# Fitting a minibinder to holo-[acyl-carrier-protein] synthase

How do you cover a greasy patch of protein when charged groups and exposed backbone are mixed in with it? Burying nonpolar surface is generally favorable, but a polar group that loses its water needs a new partner. That is the problem posed by this site on holo-[acyl-carrier-protein] synthase from Actinomycetes, where helices bearing aromatic, aliphatic and charged side chains lie beside a loop rich in glycine and proline.

The target sequence: MAVVGVGVDVVDVDRFAATLSRTPGIAMRLFTPAERGLARPERLAARFAAKEAVAKVLGAPPGLEWHDAEVVLATGGRPSLRIRGTVAAAAQRLDIASWHLSLTHDGGVAIAMVVAES

The binder has 63 residues and meets the site mainly with four beta strands. Its starting sequence: MRYDVLFNLVFEDGSISLFIDPLTDPSVAGLRRYIRPGVRYLSAFIFDEDGEFLRSEIVDANR

Modelled complex:
Amino acid sequence: MAVVGVGVDVVDVDRFAATLSRTPGIAMRLFTPAERGLARPERLAARFAAKEAVAKVLGAPPGLEWHDAEVVLATGGRPSLRIRGTVAAAAQRLDIASWHLSLTHDGGVAIAMVVAES
Amino acid sequence: MRYDVLFNLVFEDGSISLFIDPLTDPSVAGLRRYIRPGVRYLSAFIFDEDGEFLRSEIVDANR
């Protein structure tokens, strides 16, 4: 078992929230219904940062669908990744077997770090 | 008419920049203006002024 890749992404919360307010359809394109139910801008920004971090782990190939990397909450409220579809296919090509996620927000930014292991 | 475009600029060093910007010309030519030094490609999600998704585009820096 070895680390295949690491991704980190930072999202400006206020700028992201303004984007979602100006163009509401973006949230539907980026987030699953469960993710959209969070409502809080910093939480949505963190989920977006997580999806971008996943893309970085995969080498940012074109054609990844945003819904295919879903942030879900485990018992106790810990975030984790549910990977499917286009993202799972890309992960399989790199022999990725597991994903690890950490999220935080502070100082007007949301940050996600993703580790993928074979 | 004005479109909102969600840009995902993918750089050669592995970094990614995400932002939305309004455009009047969301054609490949209009999108290509966002190609900057170090960008490998960009992807764009194009929405109309009512927020409805119209299409996505991928623009390679070498085109």
């Amino acid at each position: 078992m070895a680390v295949v890749g690491v991704g980190v992404d930072v999202v400006d919360v206020d700028r992201f929230a303004a984007t979602l307010s100006r163009t509401p359809g973006i949230a539907m394109r980026l987030f699953t219904p469960a993710e959209r139910g969070l409502a809080r801008p910093e939480r949505l920004a963190a989920r977006f940062a997580a999806k971008e971090a996943v893309a970085k782990v995969l080498g940012a190939p074109p054609g990844l669908e945003w819904h295919d990397a879903e942030v879900v909450l485990a018992t106790g409220g810990r975030p984790s990744l549910r990977i499917r579809g286009t993202v799972a296919a890309a992960a399989q090509r790199l022999d990725i077997a597991s994903w690890h996620l950490s999220l935080t927000h502070d100082g007007g930014v949301a940050i996600a770090m993703v580790v993928a292991e074979s | 008419m004005r479109y909102d475009v969600l840009f995902n600029l993918v750089f050669e060093d592995g970094s990614i920049s995400l932002f939305i910007d309004p455009l009047t010309d969301p054609s490949v030519a209009g999108l290509r203006r966002y190609i900057r030094p170090g960008v490998r490609y960009l992807s764009a999600f194009i929405f109309d002024e009512d927020g409805e998704f119209l299409r996505s585009e991928i623009v390679d820096a070498n085109r």

All structures and binding effects described here are predicted by computer, and none is measured at the bench. Each round makes one substitution in the parent sequence, meaning the best design so far, and is ranked against it.

1. What does I20L do on the binder's second strand? It comes out far ahead in the prediction. Ile20 rests against the target's Thr19 and Thr23, whereas Leu20 keeps Thr19 and exchanges Thr23 for Arg22 and Ile26. Elsewhere, binder Tyr41 loses its packing against target Ala60. The two side chains are isomers, so the gain probably reflects shape: leucine branches farther from the backbone, which may suit this stretch of the target better. I20L joins the parent sequence.

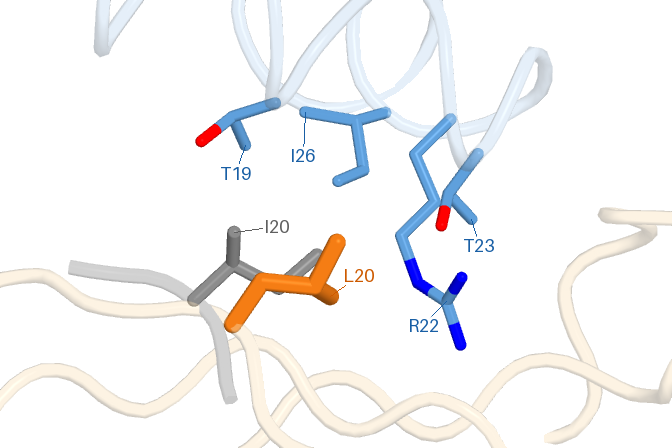
I20L beside target Thr19, Arg22, Thr23 and Ile26, with the old side chain in gray, the new one in orange and target residues in blue. Only one of the repeated predictions is pictured each time, with dashes for its possible hydrogen bonds; the text goes by what most predictions agree on, which may be fewer bonds.

2. How does N8E fare on the first strand? Predicted affinity is lower, and the parent keeps Asn8. The neutral asparagine lies against the target's Trp66, while glutamate brings a negative charge close to the target's Glu52. Repulsion between the carboxylates is the likely cost.

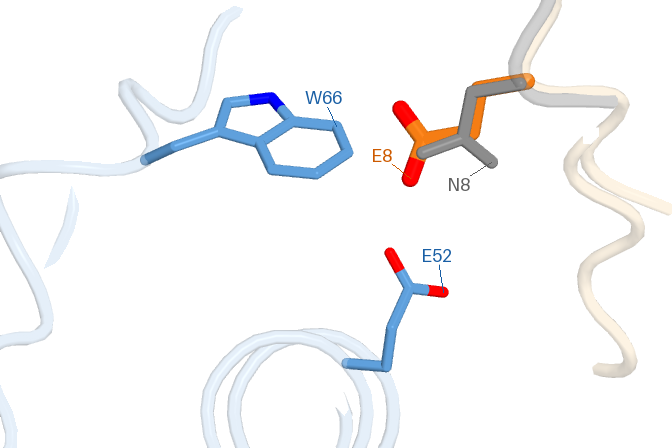
N8E with target Glu52 and Trp66.

3. What happens with D4T, earlier on the same strand? The variant ranks far lower and is dropped. In the parent, Asp4 forms a salt bridge with target Arg22 and a hydrogen bond to target Thr23. With threonine, the binder cannot be placed reliably, so there are no new contacts to inspect. A neutral hydroxyl can still form hydrogen bonds, but it may be a poor replacement for the charge.

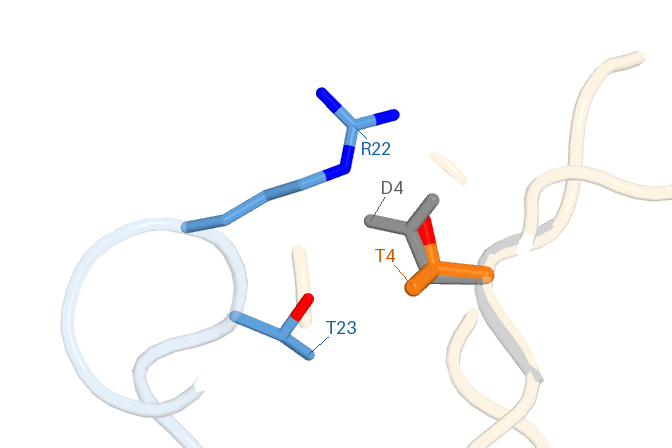
D4T laid onto the parent's pose, with target Arg22 and Thr23.

4. Does L20Q change the picture on the second strand? It is predicted to be strongly deleterious, so Leu20 stays. Leucine nestles among the target's Thr19, Arg22 and Ile26, but the glutamine variant has no dependable binding geometry. Its amide would presumably shed water without finding good partners among these residues' carbon atoms.

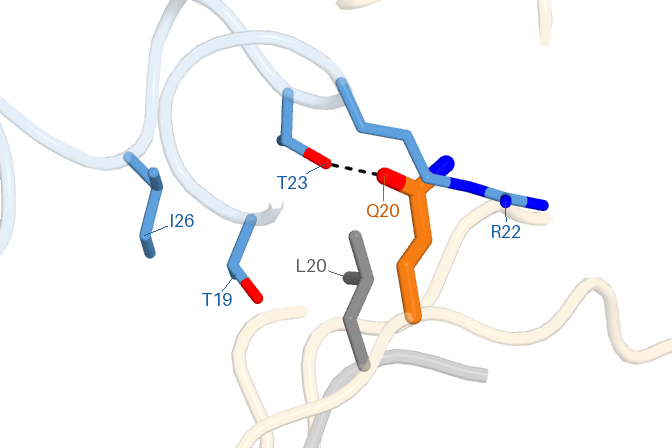
L20Q among target Thr19, Arg22, Thr23 and Ile26.

5. What comes of F47Y, which adds a hydroxyl on the third strand? The modelled interface deteriorates sharply, and Phe47 is retained. Phenylalanine contacts target Thr23, Gly25, Ile26 and Arg29; tyrosine keeps only Ile26 and Arg29, and the binder shifts. Its Arg2 and Asp4 gain packing against target Arg22 and Ile26 respectively, and its Leu6 moves from target Ile26 to Trp66. Meanwhile, binder Asn8 leaves target Trp66 and binder Leu18 leaves target Phe48. There may be no room for the hydroxyl in the original arrangement.

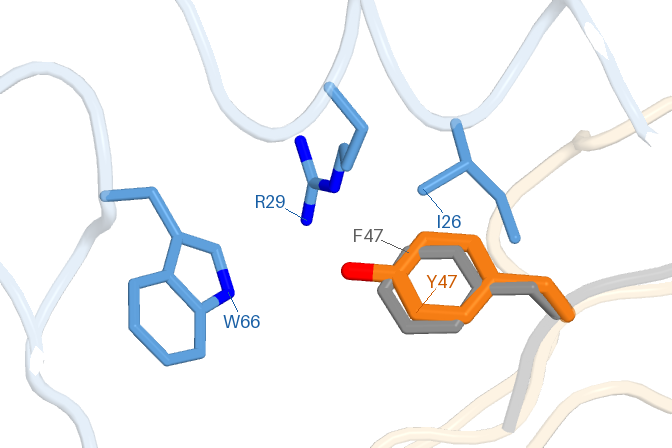
F47Y with target Ile26, Arg29 and Trp66, the old binder laid onto the new pose.

6. How does the first strand respond to D4L? This variant finishes far behind in the prediction and is set aside. Leucine can reproduce neither Asp4's salt bridge to target Arg22 nor its hydrogen bond to target Thr23, and the binder's placement becomes uncertain. Nonpolar bulk apparently does not make up for those interactions.

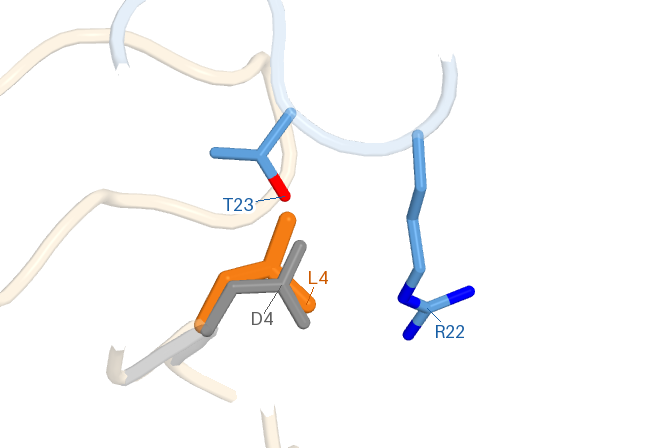
D4L superimposed on the parent's pose, beside target Arg22 and Thr23.

7. What is the effect of R40L on the third strand? Predicted affinity is much lower, so Arg40 remains. Arginine donates hydrogen bonds to the backbone of Gly59 and Ala60 in the target's loop. Leucine makes no lasting contact with the target, and binder Asn8 also loses touch with target Trp66. The loop seems to call for a long side chain with donors at its tip.

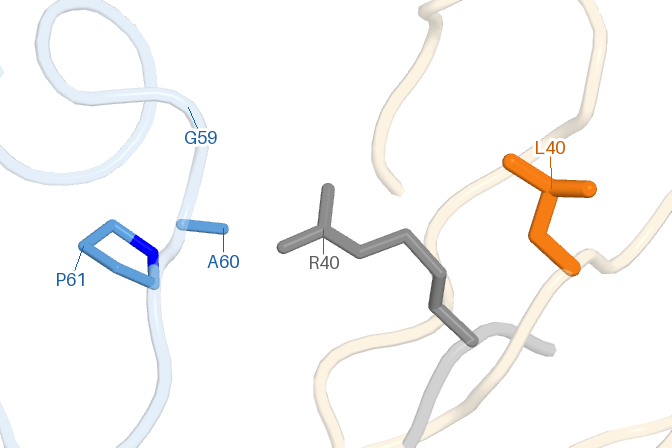
R40L next to target Gly59, Ala60 and Pro61.

8. Where does I58E, on the fourth strand, rank? It ranks lower than the parent sequence, which is unchanged. Ile58 sits against target Pro62, and glutamate keeps that contact while adding a hydrogen bond to the backbone of target Gly63. The contacts alone do not explain the result. One possibility is that partly dehydrating a carboxylate costs more than the new bond returns.

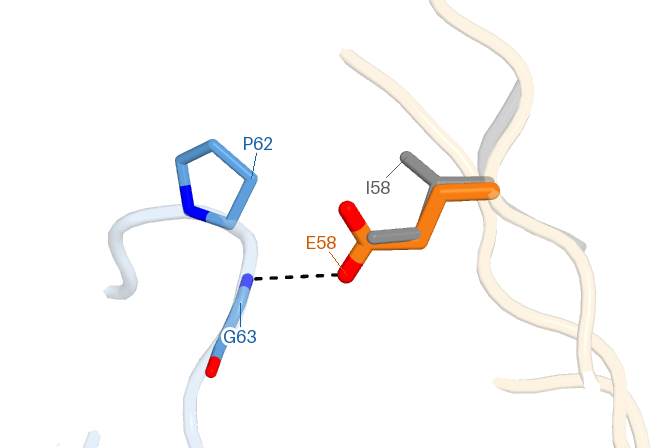
I58E with target Pro62 and Gly63.

9. What if L20A shortens the side chain on the second strand? The substitution is predicted to be highly deleterious and is not kept. Alanine only grazes target Thr19, Arg22 and Ile26, the residues leucine rests against. Binder Asp4 trades its hydrogen bond to target Thr23 for simple packing, and the backbone hydrogen bond between binder Gly51 and target Gly25 disappears, although binder Leu18 gains contact with target Phe16. Taken with isoleucine and glutamine, this suggests that shape, nonpolar character and size all matter at position 20.

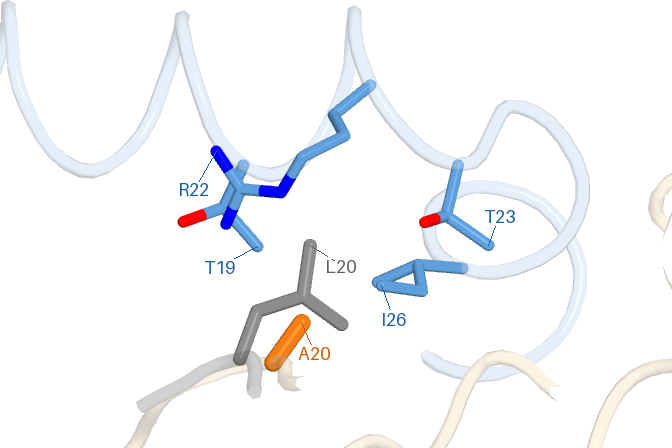
L20A facing target Thr19, Arg22, Thr23 and Ile26.

10. How does D4V compare with the parent? It ranks far lower, and Asp4 stays. Valine generally suits beta strands, but it offers no polar partner to target Arg22 or Thr23, and no trustworthy bound arrangement emerges. Threonine, leucine and valine all lack aspartate's carboxylate, which is the simplest explanation for their shared outcome.

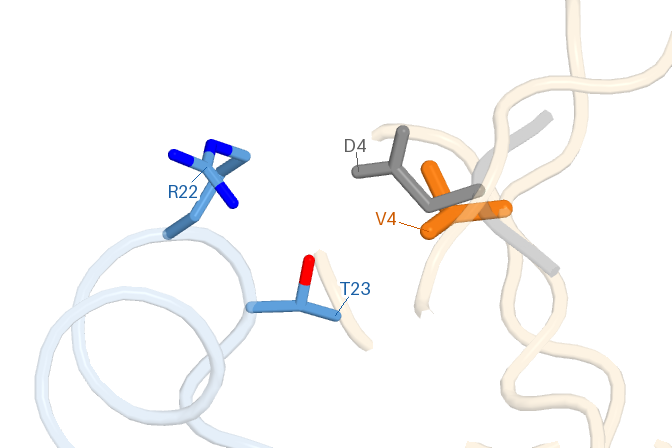
D4V near target Arg22 and Thr23.

11. What does N8L bring to the first strand? Predicted affinity falls steeply, so the parent is unchanged. Asn8 touches target Trp66, a plausible neighbor for leucine, yet the variant cannot be positioned with confidence. With target Glu52 also nearby, the position may prefer a neutral polar group to either a hydrocarbon or an acid.

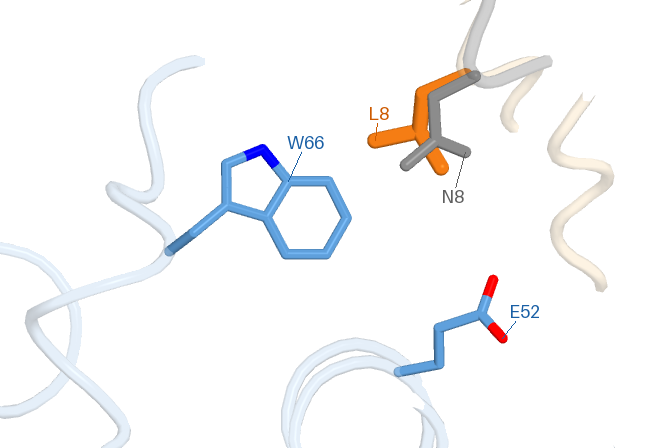
N8L alongside target Glu52 and Trp66.

12. How does F53W play out in a binder loop? It comes out far behind in the prediction, and Phe53 is kept. Either ring lies against target Arg29, but with tryptophan present, binder Phe47 loses its own contact with that arginine. The larger ring may disturb their shared packing, though this modest change does not clearly account for so large a drop.

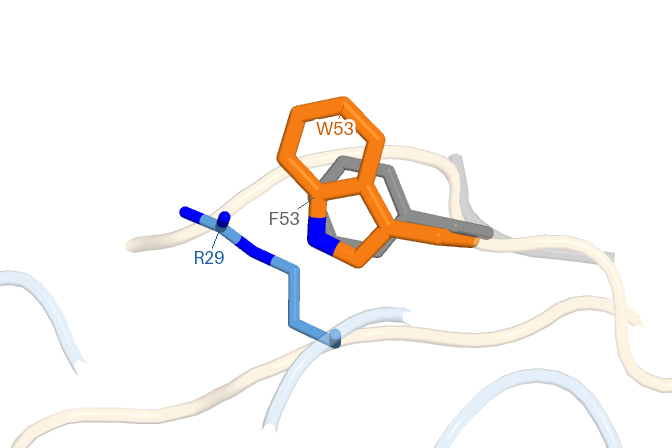
F53W against target Arg29.

13. What follows from I16R on the second strand? It is predicted to be severely deleterious and goes no further. Ile16 leans on target Lys56, whose side chain offers a run of carbons beneath a positive tip. Arginine would bring another positive charge to that spot. Repulsion is a reasonable guess, but the variant's placement is too uncertain to show it.

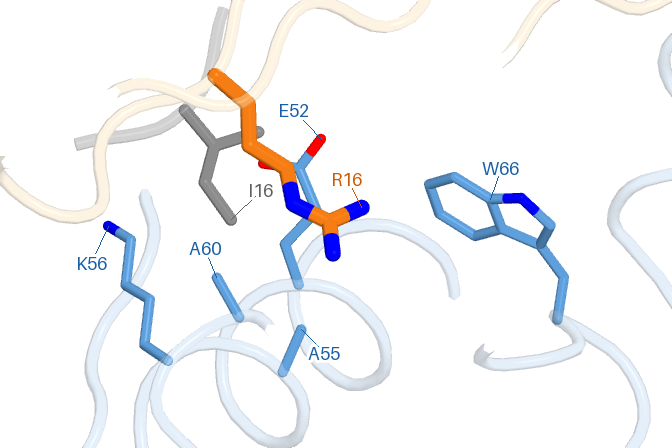
I16R with target Glu52, Ala55, Lys56, Ala60 and Trp66.

14. What does L18W do, farther along that strand? The modelled interface improves greatly. Leu18 contacts only target Phe48. Trp18 keeps that contact, extends across target Arg15, Phe16 and Thr19, and makes a backbone hydrogen bond to Arg15. Binder Asp4 also gains packing against target Thr23. The broad indole ring appears to cover helical surface that leucine leaves open. L18W is carried into the parent sequence.

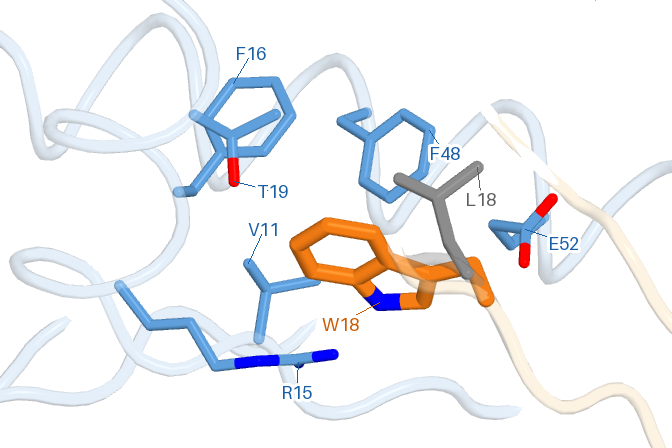
L18W among target Val11, Arg15, Phe16, Thr19, Phe48 and Glu52.

15. How does W18F, a different aromatic at the same position, compare? It ranks lower, so Trp18 stays. Phenylalanine still reaches target Phe16 and Phe48, but gives up Thr19 and Arg15, including the hydrogen bond. Binder Asp4 loses its packing against target Thr23 as well. Tryptophan's reach therefore seems to add something beyond aromatic character.

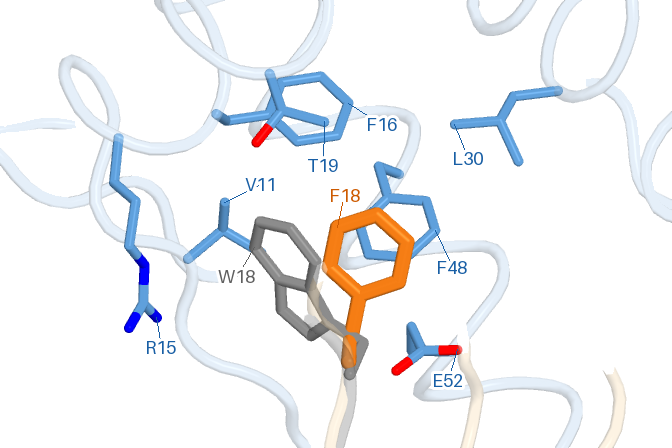
W18F with target Val11, Arg15, Phe16, Thr19, Leu30, Phe48 and Glu52.

16. What comes of F45Y on the third strand? Predicted affinity is higher, and the substitution is kept. Phe45 touches target Arg29 and Trp66. Tyr45 gives up Arg29 but stays against Trp66 and forms a hydrogen bond to it, while binder Asn8 loses its packing there. The hydroxyl probably helps because it finds a partner, which the same addition at position 47 does not.

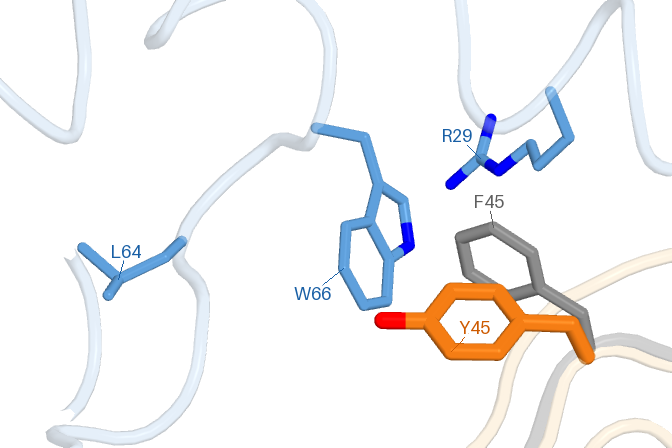
F45Y beside target Arg29, Leu64 and Trp66.

The highest-ranked design of the series carries L18W/I20L/F45Y and comes out far ahead of the starting sequence in the prediction, with a confidently modelled interface.

Its sequence: MRYDVLFNLVFEDGSISWFLDPLTDPSVAGLRRYIRPGVRYLSAYIFDEDGEFLRSEIVDANR

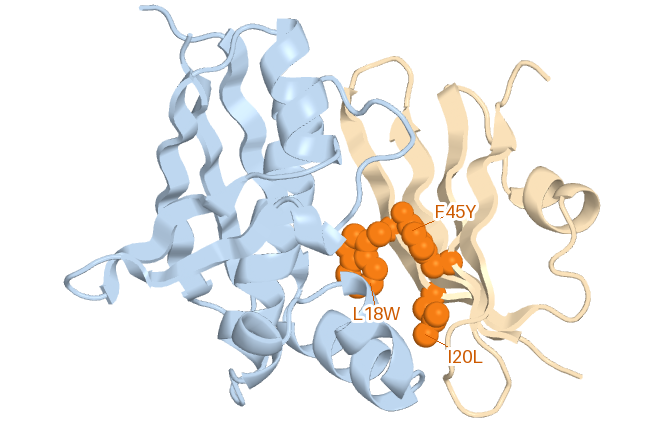
The whole final complex, with the target in pale blue, the binder in pale orange and the side chains changed by L18W/I20L/F45Y as orange spheres.

So what does this target want from a binder? Along the second strand, the predictions favor nonpolar side chains matched to the target's helices. Tryptophan at 18 spans target Arg15, Phe16, Thr19 and Phe48, leucine at 20 fits against Thr19, Arg22 and Ile26, and isoleucine at 16 lies on Lys56. They also favor phenylalanine at binder positions 47 and 53, around target Arg29, and isoleucine over glutamate at 58, against target Pro62.

The favored polar groups each have a specific partner. Binder Asp4 pairs with target Arg22 and Thr23, binder Arg40 with the backbone of target Gly59 and Ala60, and binder Tyr45 with target Trp66. In the final model, binder Asn8 forms a hydrogen bond to target Glu52. The binder's Leu6, Val10, Tyr41 and Gly51 also make contact, but their preferences are untested.

The predictions argue against removing the charges at binder positions 4 and 40, placing like charges near target Glu52 or Lys56, putting leucine at 8, shrinking 18 or 20, making 20 polar, and enlarging the rings at 47 and 53. They favor extra bulk where there is open surface to cover, and an extra hydroxyl where a partner is within reach.